Interviewer: The target is an AraC family transcriptional regulator from Bacillota, possibly a single domain of it.
Target sequence: MHPIEQLLANNNTTTTDVESNTRLKEGSLQKIIDKDIRTSDISLRILSQIAIFLNTGADIIAKQLSDIEVVSDLVFLIED
Starting antibody Fv, heavy and light variable chains: VH: QVQLQQSGAELARPGASVKLSCKASGYTFTGHSIQWLKQRPGQGLEWIGAIAPGSGYTKFTQKFKDKATLTADKSSTTAYMQLSSLASEDSAVYYCARLVTKDDDKTYWGQGTTLTVSS VL: QAVVTQESALTTSPGETVTLTCRSSTGAVGLGYDANWVQEKPDHLFTGLIGGTSNRTPGVPARFSGSLIGDKAALIITGAQTEDEAIYFCALSIALTSVFGGGTKLTVL

A model of the two together, with the target as the first chain:
């Protein structure tokens, strides 16, 4: 599960809800997920829109995504 | 033709609960949020909160977090607001609205529901 | 958090162009906020006019338009009519959150 998917699920929401209620275009978060874009390559514009939707800071979103990504990377290495 | 049709006037006693409805038609219900507002006589509009009907995700003003509960029924395309522990200050007209959060959309308002709380 | 400020009252005459403004305490309106304008007439009659800063709701007369002017949202009534005498509220919305201004009472004499 991509870190964005996990973050939104942890907050009881969806990529569709975020896209429908922010300035993000339909499918923009799904493209990040489909291309498996690393947290470090996600633009501040996208992080800011997720943060606004979740009523928090872009810095907090970036840290949460990074933490999820690190755990996911460790699980992948163990199962390989 | 987008339409938000609200339920009829309510009369309640202090301490009771009431559930107000907002029936949406003319658009894809899960594609837009429903926002709720309060207006007391002689006062401006207060924003209560909003719901994203797809997941049921909600936001509230701090004042209303423990007063209001927002839900949505996708099968009937109806949003609901329940108000609990009613008091005289809850007497007001309540509106549901589709307020624009994207720059290519239009705003639509329900006709309002009058709530009177009296002993 | 954000405070939305509107003129408390404006007076105009039939046929005149009048501009109502809406500003946020937290910065320029065009930076992430969408302006919504609604008209209130007597007996709590609310009519949505403009959403997305400039998108007129179907059925709203063409004399109503919306735009950004500097760091503010604006509702422009081109050729005001006596029936336009009303209270006009602005809401600045971002994500699922909206903040309402105090409303502008427009008098048409």

Designer: Nothing here was measured in a laboratory; the structures and every statement about binding are computational predictions.

Interviewer: Using H: and L: for the heavy and light chains, each numbered sequentially as shown, take the first candidate: H:Tyr57Phe/L:Thr57Gly. One site is in CDR-H2, the other in CDR-L2. What did the old residues do?

Designer: H:Tyr57 lies against the target's Thr13, Phe53 and Leu54, while L:Thr57 has no lasting contact. Predicted affinity is about unchanged, so the starting design remains the parent. H:Phe57 still rests on Thr13 and Phe53, though the hydrogen bond from H:Ser33 to the target's Asn21 disappears. Phenylalanine keeps the aromatic ring, which probably explains why so little changes.

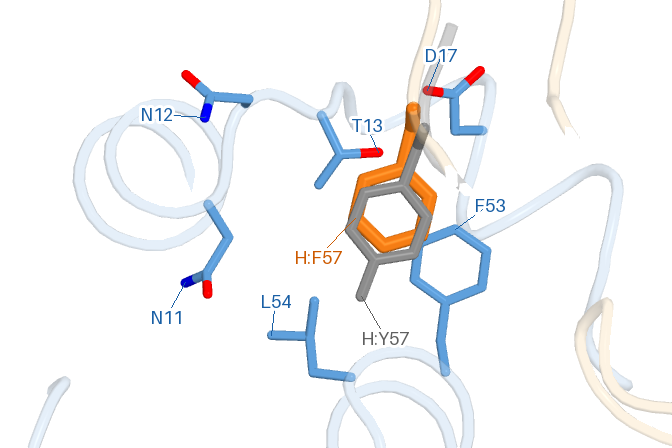
Close-up of H:Tyr57Phe, with the old side chain gray, the new one orange and the target's residues, including Thr13, Phe53 and Leu54, blue. Each close-up shows one of several predicted models, with close polar atoms joined by dashes; the discussion ignores those that don't recur across predictions.

Interviewer: The next candidate changes only the light chain: L:Gly30Ile in CDR-L1, with L:Ala95Glu/L:Leu96Arg in CDR-L3. What is at stake there?

Designer: L:Ala95 sits on the target's Ile52 and Phe53, and L:Leu96 on Asn21 and Phe53. L:Gly30 only grazes Arg23. The candidate is expected to be a much weaker binder, and the parent stays. The model settles on no reliable placement, so there are no new contacts to read. A likely factor is that two charged side chains replace uncharged ones beside greasy target residues, but the three substitutions can't be separated.

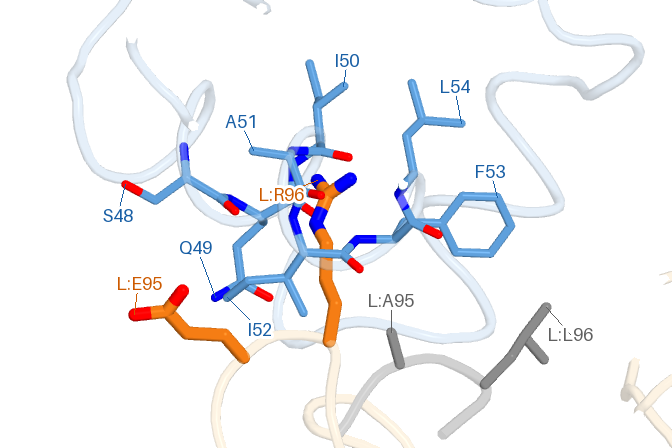
Close-up of L:Leu96Arg and L:Ala95Glu, laid onto the earlier design's pose, near the target's Ile52 and Phe53.

Interviewer: Now H:Asp103Ser/L:Asp34His, in CDR-H3 and CDR-L1. Which target residue do these face?

Designer: Both face the target's Arg23, and each aspartate forms a salt bridge with it. By the model, the candidate is less likely to bind than the parent, which is kept. H:Ser103 makes no lasting contact, L:His34 merely brushes Arg23, and the backbone hydrogen bond from L:Tyr33 to Arg23 goes too. The probable reason is charge: a positive arginine loses its negative partners. How much each aspartate matters is left open.

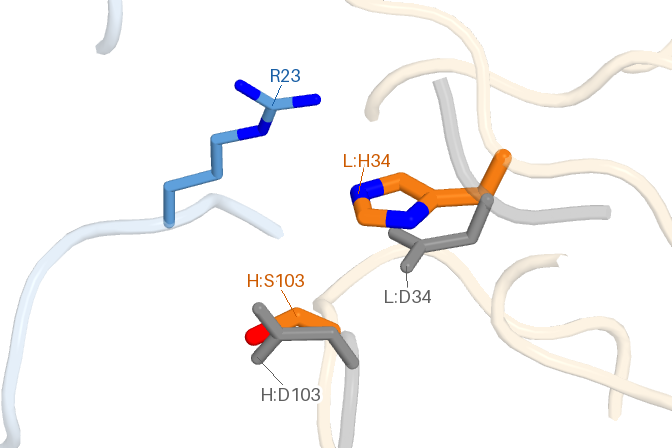
Close-up of L:Asp34His and H:Asp103Ser beside the target's Arg23.

Interviewer: Back to the original parent, then, with L:Gly32Glu/L:Leu96Met, in CDR-L1 and CDR-L3. What do those positions touch?

Designer: L:Gly32 grazes the target's Arg23, and L:Leu96 lies against Asn21 and Phe53. Predicted affinity is higher, so both substitutions carry forward into a new parent. The contacts hardly differ: L:Glu32 also just grazes Arg23, and L:Met96 covers the same pair as leucine did. They don't explain the gain. An acid near a positive arginine is a plausible contributor, but the pair was tried together.

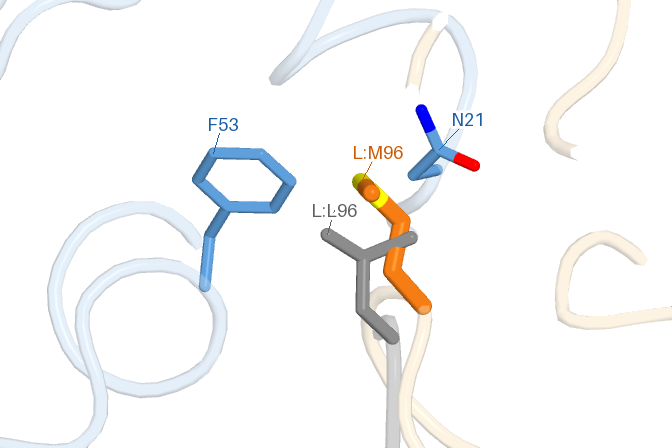
Close-up of L:Leu96Met against the target's Asn21 and Phe53.

Interviewer: On that parent comes H:Thr101Ile/L:Asp34Pro, in CDR-H3 and CDR-L1. What is being replaced?

Designer: H:Thr101 lightly touches the target's Ser20, Asn21 and Thr22, and L:Asp34 holds its salt bridge with Arg23. This one is expected to be a weaker binder, and the parent is unchanged. H:Ile101 does settle against Asn21, but L:Pro34 has no lasting contact, and L:Ile94 comes away from Ile52. Proline has no charge to offer Arg23, which may well outweigh the extra contact at Asn21.

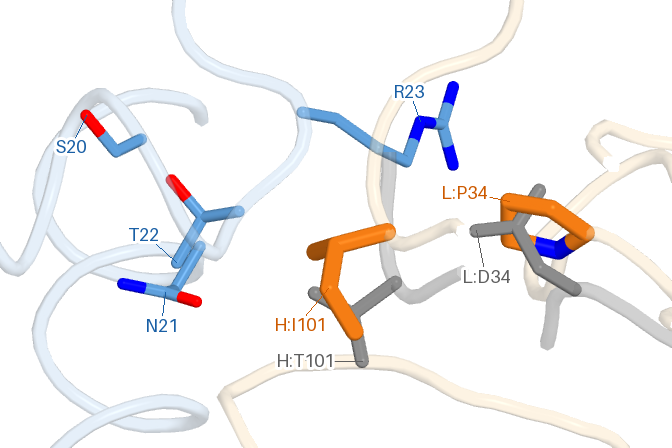
Close-up of H:Thr101Ile and L:Asp34Pro, with the target's Ser20, Asn21, Thr22 and Arg23.

Interviewer: Next, H:Lys102Leu/L:Glu32Lys/L:Ile94Pro, spread over CDR-H3, CDR-L1 and CDR-L3. What does the parent have at these places?

Designer: The side chain of H:Lys102 hydrogen-bonds to the target's backbone at Glu19, Thr22 and Leu24. L:Glu32 grazes Arg23, and L:Ile94 rests on Ile52. Predicted affinity is much lower, and the parent stands. No dependable placement emerges, so new contacts can't be described. Leucine's side chain cannot form hydrogen bonds, a likely part of the damage, though any of the three might be responsible.

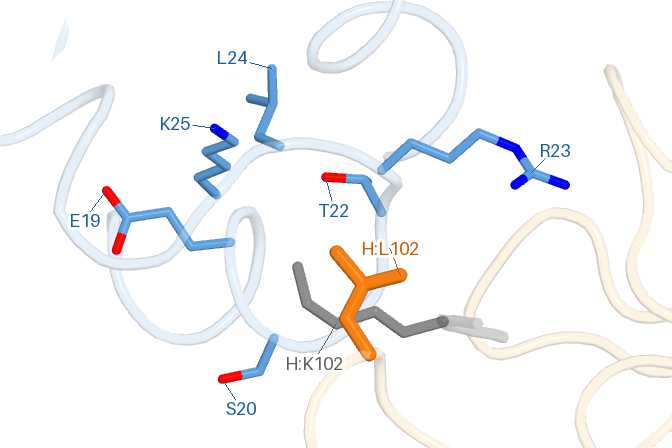
Close-up of H:Lys102Leu, laid onto the earlier design's pose, with the target's Glu19, Thr22 and Leu24 among the residues drawn.

Interviewer: H:His32Tyr/L:Gly30Ala touches CDR-H1 and CDR-L1. Do those residues reach the target?

Designer: Scarcely. H:His32 has no lasting contact, and L:Gly30 only grazes Arg23. The model sees about the same likelihood of binding, so the parent keeps its place. H:Tyr32 finds nothing to hold, and L:Ala30 grazes Arg23 just as glycine did. With so little contact before or after, a flat result is unsurprising.

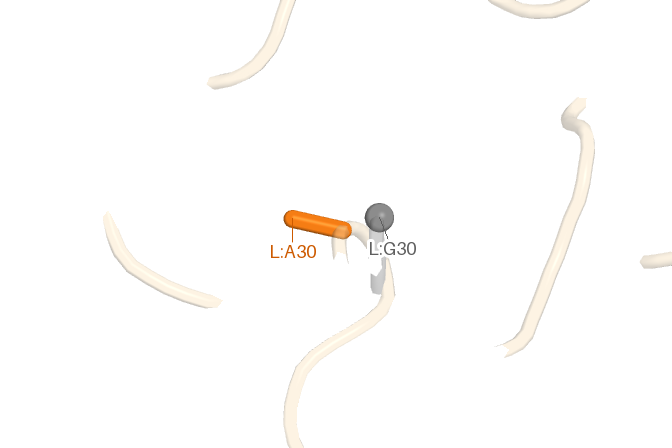
Close-up of L:Gly30Ala, where no target residue is close enough to be drawn.

Interviewer: The next candidate combines H:Ala52Ile/H:Tyr57Phe in CDR-H2 with L:Ile94Gln in CDR-L3. What did the old side chains do?

Designer: H:Ala52 just brushes the target's Asp17, H:Tyr57 lies on Thr13 and Phe53, and L:Ile94 rests on Ile52. The candidate is expected to be a stronger binder, and all three substitutions pass into the new parent. H:Ile52 now sits firmly against Asp17, H:Phe57 covers Thr13, Phe53 and Leu54, and L:Gln94 keeps the contact with Ile52. The hydrogen bond from H:Ser33 to Asn21 is lost. Isoleucine's larger side chain probably accounts for the fuller contact at Asp17, but the gain belongs to the trio.

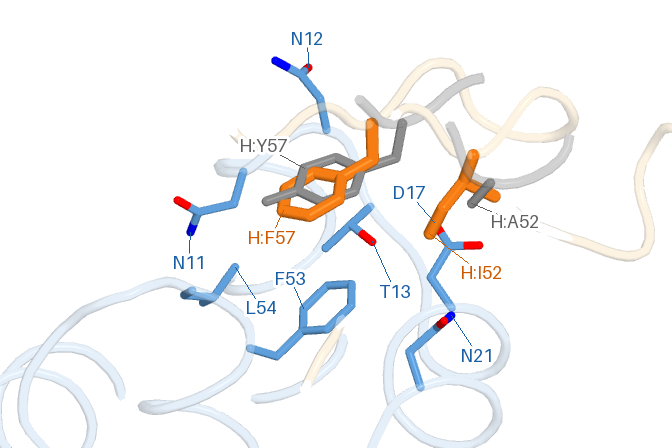
Close-up of H:Tyr57Phe and H:Ala52Ile, with the target's Thr13, Asp17, Phe53 and Leu54 among the residues drawn.

Interviewer: Both heavy-chain positions come up again in H:Ile52Lys/H:Phe57Leu. What would they give up?

Designer: H:Ile52 has its contact with the target's Asp17, and H:Phe57 its hold on Thr13, Phe53 and Leu54. By the model, this candidate is much less likely to bind, and the parent survives. Its placement is too uncertain to yield contacts. Leucine is greasy but not aromatic, so losing the ring may matter. Lysine's charge might have been expected to suit Asp17, yet the pair shows no sign of a benefit.

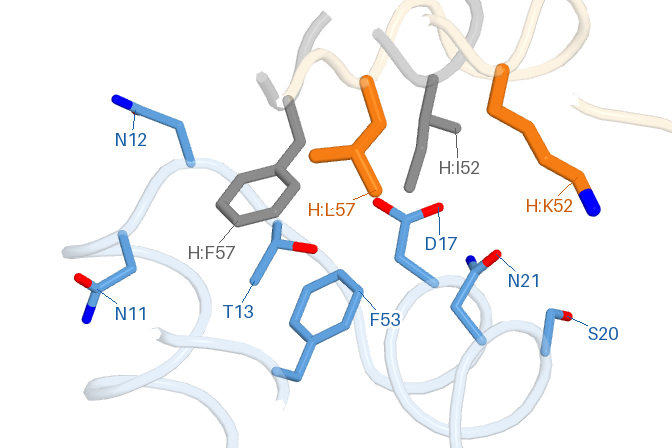
Close-up of H:Phe57Leu and H:Ile52Lys, with the target's Thr13, Asp17 and Phe53 among the residues drawn.

Interviewer: L:Leu31Asp/L:Ser54Thr changes CDR-L1 and CDR-L2. What do those residues contribute?

Designer: L:Leu31 makes a hydrogen bond to the target's Arg23 through its backbone, and L:Ser54 has no lasting contact. Predicted affinity is essentially level, and the parent remains. L:Asp31 only grazes Arg23, L:Thr54 still touches nothing for long, and H:Thr101 loses its hydrogen bond to Asn21. The contacts would suggest a loss, so they don't explain the level result. An acid near Arg23 may offer some compensation through charge.

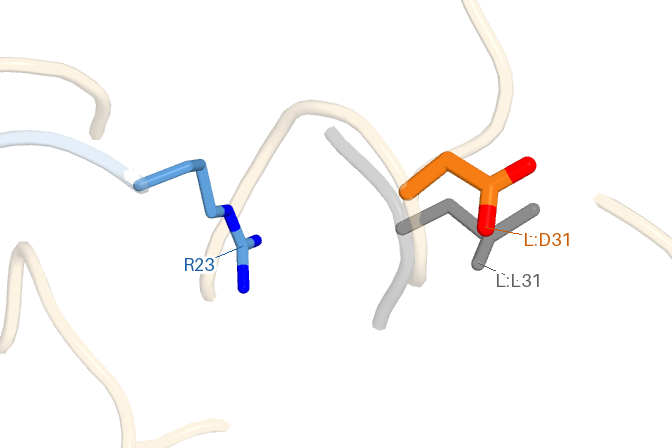
Close-up of L:Leu31Asp beside the target's Arg23.

Interviewer: Now H:Phe57Trp/L:Ala95Asn, in CDR-H2 and CDR-L3. What are the starting contacts?

Designer: H:Phe57 lies on the target's Thr13, Phe53 and Leu54, and L:Ala95 on Ile52 and Phe53. The candidate is expected to be a weaker binder, so neither substitution is kept. Yet it gains contacts. H:Trp57 hydrogen-bonds to the backbone of Asn11 while resting on Thr13 and Phe53. L:Asn95 touches Thr22, Ile52 and Phe53 and hydrogen-bonds to Gln49. H:Ile52 reaches Asn21, and H:Lys59 reaches Asn55. Against that, H:Thr101 loses its hydrogen bond to Asn21. The contacts don't account for the lower prediction; tryptophan's extra size is one possible cause.

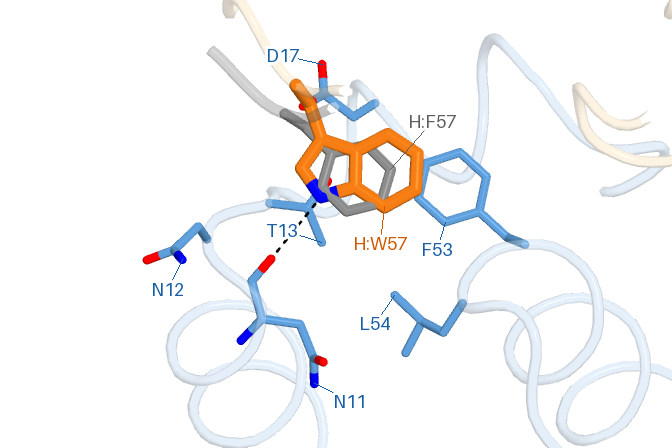
Close-up of H:Phe57Trp, with the target's Asn11, Thr13, Phe53 and Leu54 among the residues drawn.

Interviewer: H:Ser33Thr/H:Ile34Met changes neighbours in CDR-H1. Are they in contact?

Designer: In this parent, neither has a lasting contact with the target. Predicted affinity is higher, and both substitutions carry forward. H:Thr33 now hydrogen-bonds to the target's Asn21, while H:Met34 still touches nothing steadily. Threonine keeps serine's hydroxyl and adds a little bulk, which may help hold that bond. The contacts point to position 33, but the two weren't tested apart.

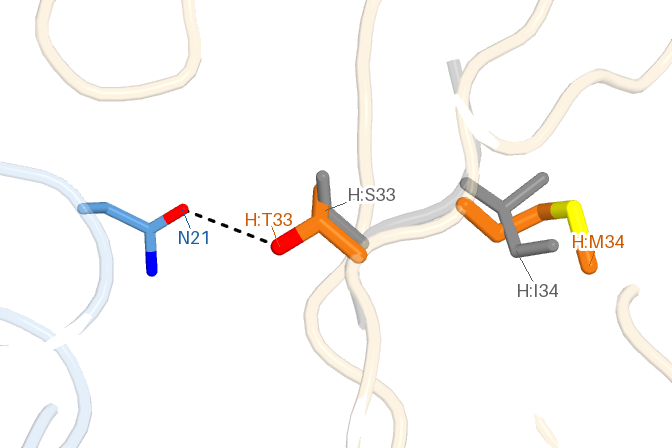
Close-up of H:Ser33Thr and H:Ile34Met near the target's Asn21.

Interviewer: With those in the parent, L:Gly30Tyr/L:Tyr33Asn returns to CDR-L1. What is there now?

Designer: L:Gly30 grazes the target's Arg23, and L:Tyr33 hydrogen-bonds to it through its backbone. The model rates the candidate less likely to bind, and the parent holds. L:Tyr30 only grazes Arg23 despite its size, and L:Asn33 does no more. The lost backbone bond is the visible difference and a reasonable suspect, though either substitution could be at fault.

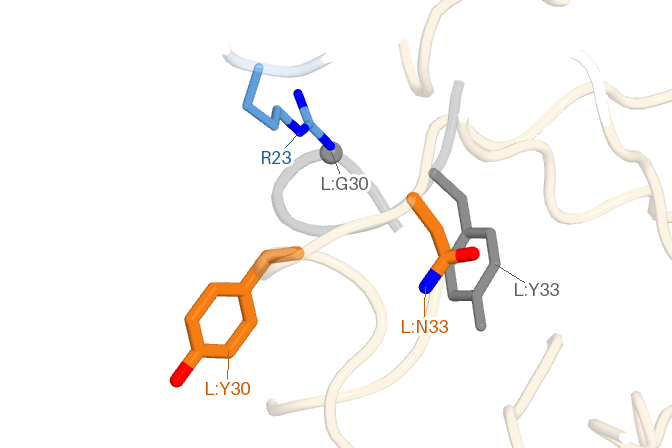
Close-up of L:Tyr33Asn and L:Gly30Tyr beside the target's Arg23.

Interviewer: H:Ile52Arg/L:Asp34Gln pairs CDR-H2 with CDR-L1. What do the parent's residues do?

Designer: H:Ile52 rests against the target's Asp17, and L:Asp34 forms its salt bridge with Arg23. This is expected to be a much weaker binder, and the parent stays. There is no trustworthy placement from which to read contacts. Glutamine is polar but uncharged, so it can't replace the salt bridge to Arg23; that is a likely part of the loss, with arginine's share unknown.

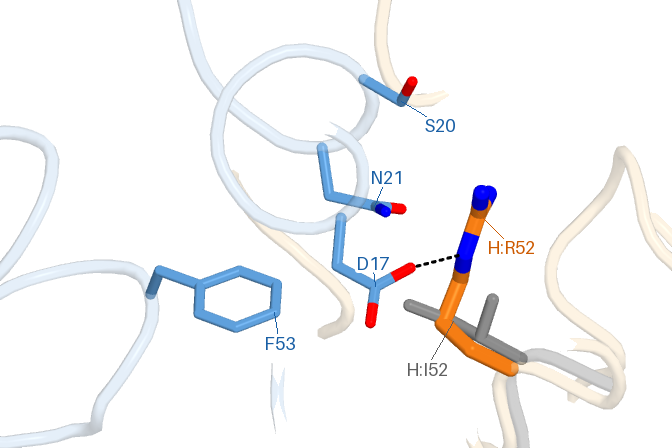
Close-up of H:Ile52Arg, with the target's Asp17, Ser20, Asn21 and Phe53.

Interviewer: Then H:Phe57Thr/L:Glu32Asn, in CDR-H2 and CDR-L1. What could change?

Designer: H:Phe57 covers the target's Thr13, Phe53 and Leu54, and in this parent L:Glu32 hydrogen-bonds to Arg23 through its backbone. Predicted affinity is much lower, leaving the parent as it was. H:Thr57 hydrogen-bonds to Asp17 instead, and L:Asn32 only grazes Arg23. H:Lys59 now lies against Phe53 but loses its bond to the backbone of Ile52. L:Leu31 and L:Asp34 let go of Arg23. Threonine is small and has no ring, so it probably can't cover the greasy patch as phenylalanine does.

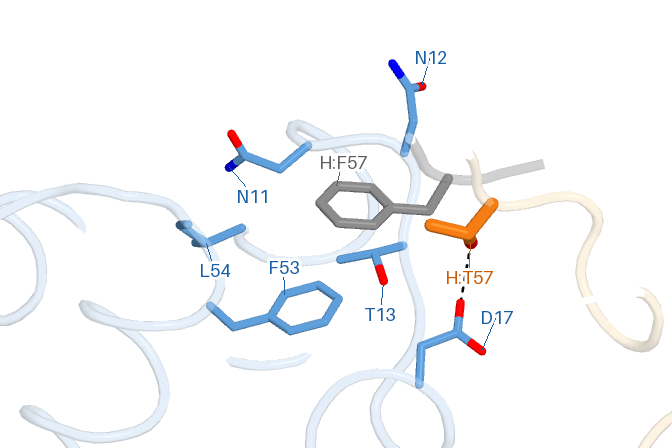
Close-up of H:Phe57Thr, with the target's Thr13, Asp17, Phe53 and Leu54 among the residues drawn.

Interviewer: H:Thr33His/H:Ser55Lys covers CDR-H1 and CDR-H2. What bonds are involved?

Designer: H:Thr33 hydrogen-bonds to the target's Asn21, and H:Ser55 to Asp17. The candidate is much less likely to bind, by the model, and is not adopted. H:Lys55 does gain a salt bridge with Asp17, but H:His33 only grazes Asn21. H:Ile52 leaves Asp17, H:Phe57 leaves Leu54, and H:Thr101 drops its bond to Asn21. The larger side chains may disturb their neighbours, at a cost the new salt bridge doesn't cover.

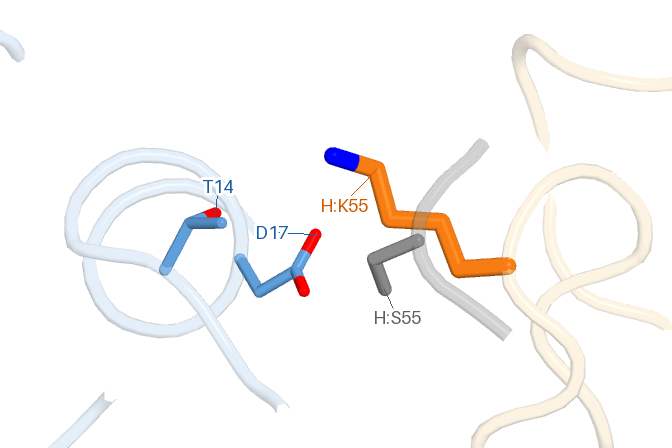
Close-up of H:Ser55Lys, with the target's Thr14 and Asp17.

Interviewer: And H:Ser55Arg/H:Phe57Ile, both in CDR-H2?

Designer: H:Ser55 again supplies the hydrogen bond to the target's Asp17, and H:Phe57 the cover over Thr13, Phe53 and Leu54. Predicted affinity is much lower, and the parent is retained. The model can't place this candidate with any assurance, so its contacts are unknown. Isoleucine is greasy but lacks the aromatic ring, a probable weakness, while arginine's part can't be separated.

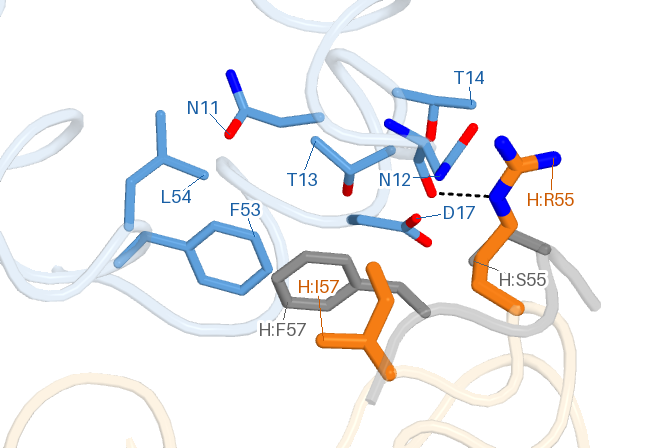
Close-up of H:Phe57Ile and H:Ser55Arg, with the target's Thr13, Asp17, Phe53 and Leu54 among the residues drawn.

Interviewer: Which design is best overall?

Designer: The parent carrying L:Gly32Glu/L:Leu96Met, H:Ala52Ile/H:Tyr57Phe/L:Ile94Gln and H:Ser33Thr/H:Ile34Met. Its predicted affinity is much higher than the starting design's, and its interface is modelled with confidence. Whether it really binds is unknown.
Final design, both chains: VH: QVQLQQSGAELARPGASVKLSCKASGYTFTGHTMQWLKQRPGQGLEWIGAIIPGSGFTKFTQKFKDKATLTADKSSTTAYMQLSSLASEDSAVYYCARLVTKDDDKTYWGQGTTLTVSS VL: QAVVTQESALTTSPGETVTLTCRSSTGAVGLEYDANWVQEKPDHLFTGLIGGTSNRTPGVPARFSGSLIGDKAALIITGAQTEDEAIYFCALSQAMTSVFGGGTKLTVL

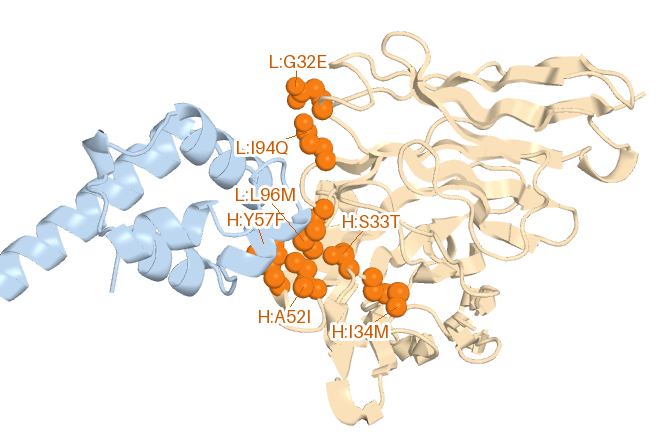
The whole final complex, with the target pale blue, the binder pale orange, and the side chains that differ from the start shown as orange spheres.

Interviewer: So what does this target want from a binder?

Designer: The predictions favor an acid facing the target's Arg23. L:Asp34 fills that role, and histidine, proline and glutamine there all appear in weaker candidates, each alongside another substitution. The backbone of CDR-L1 adds hydrogen bonds to Arg23, though the one from L:Leu31 seems dispensable.

For the patch of Thr13, Phe53 and Leu54, they favor a phenylalanine or tyrosine at H:57. Leucine, isoleucine and threonine come with much lower predictions, and tryptophan with a lower one, always in combinations. Nearby, H:52 does best with isoleucine against Asp17, and H:55 with a small polar serine. Lysine or arginine at either position accompanies a steep predicted loss, so Asp17 is no simple invitation to add positive charge.

Interviewer: And the rest of the interface?

Designer: H:33 suits a small hydroxyl side chain that can bond to Asn21; histidine fares badly in its one pairing. H:Lys102 reaches the target's backbone and looks worth keeping, though leucine was tried only among three changes. H:Lys59 also bonds to the backbone, at Ile52 and Phe53, but was never varied.

In CDR-L3, L:95 favors small, uncharged alanine, and L:96 a greasy leucine or methionine. L:94 accepts isoleucine or glutamine, while proline appears only in a failed trio. What to avoid, then, is charge against the greasy surface, loss of the ring at H:57, and loss of the acid at L:34. New contacts alone are no guarantee: some candidates gain them and are still predicted to bind less well.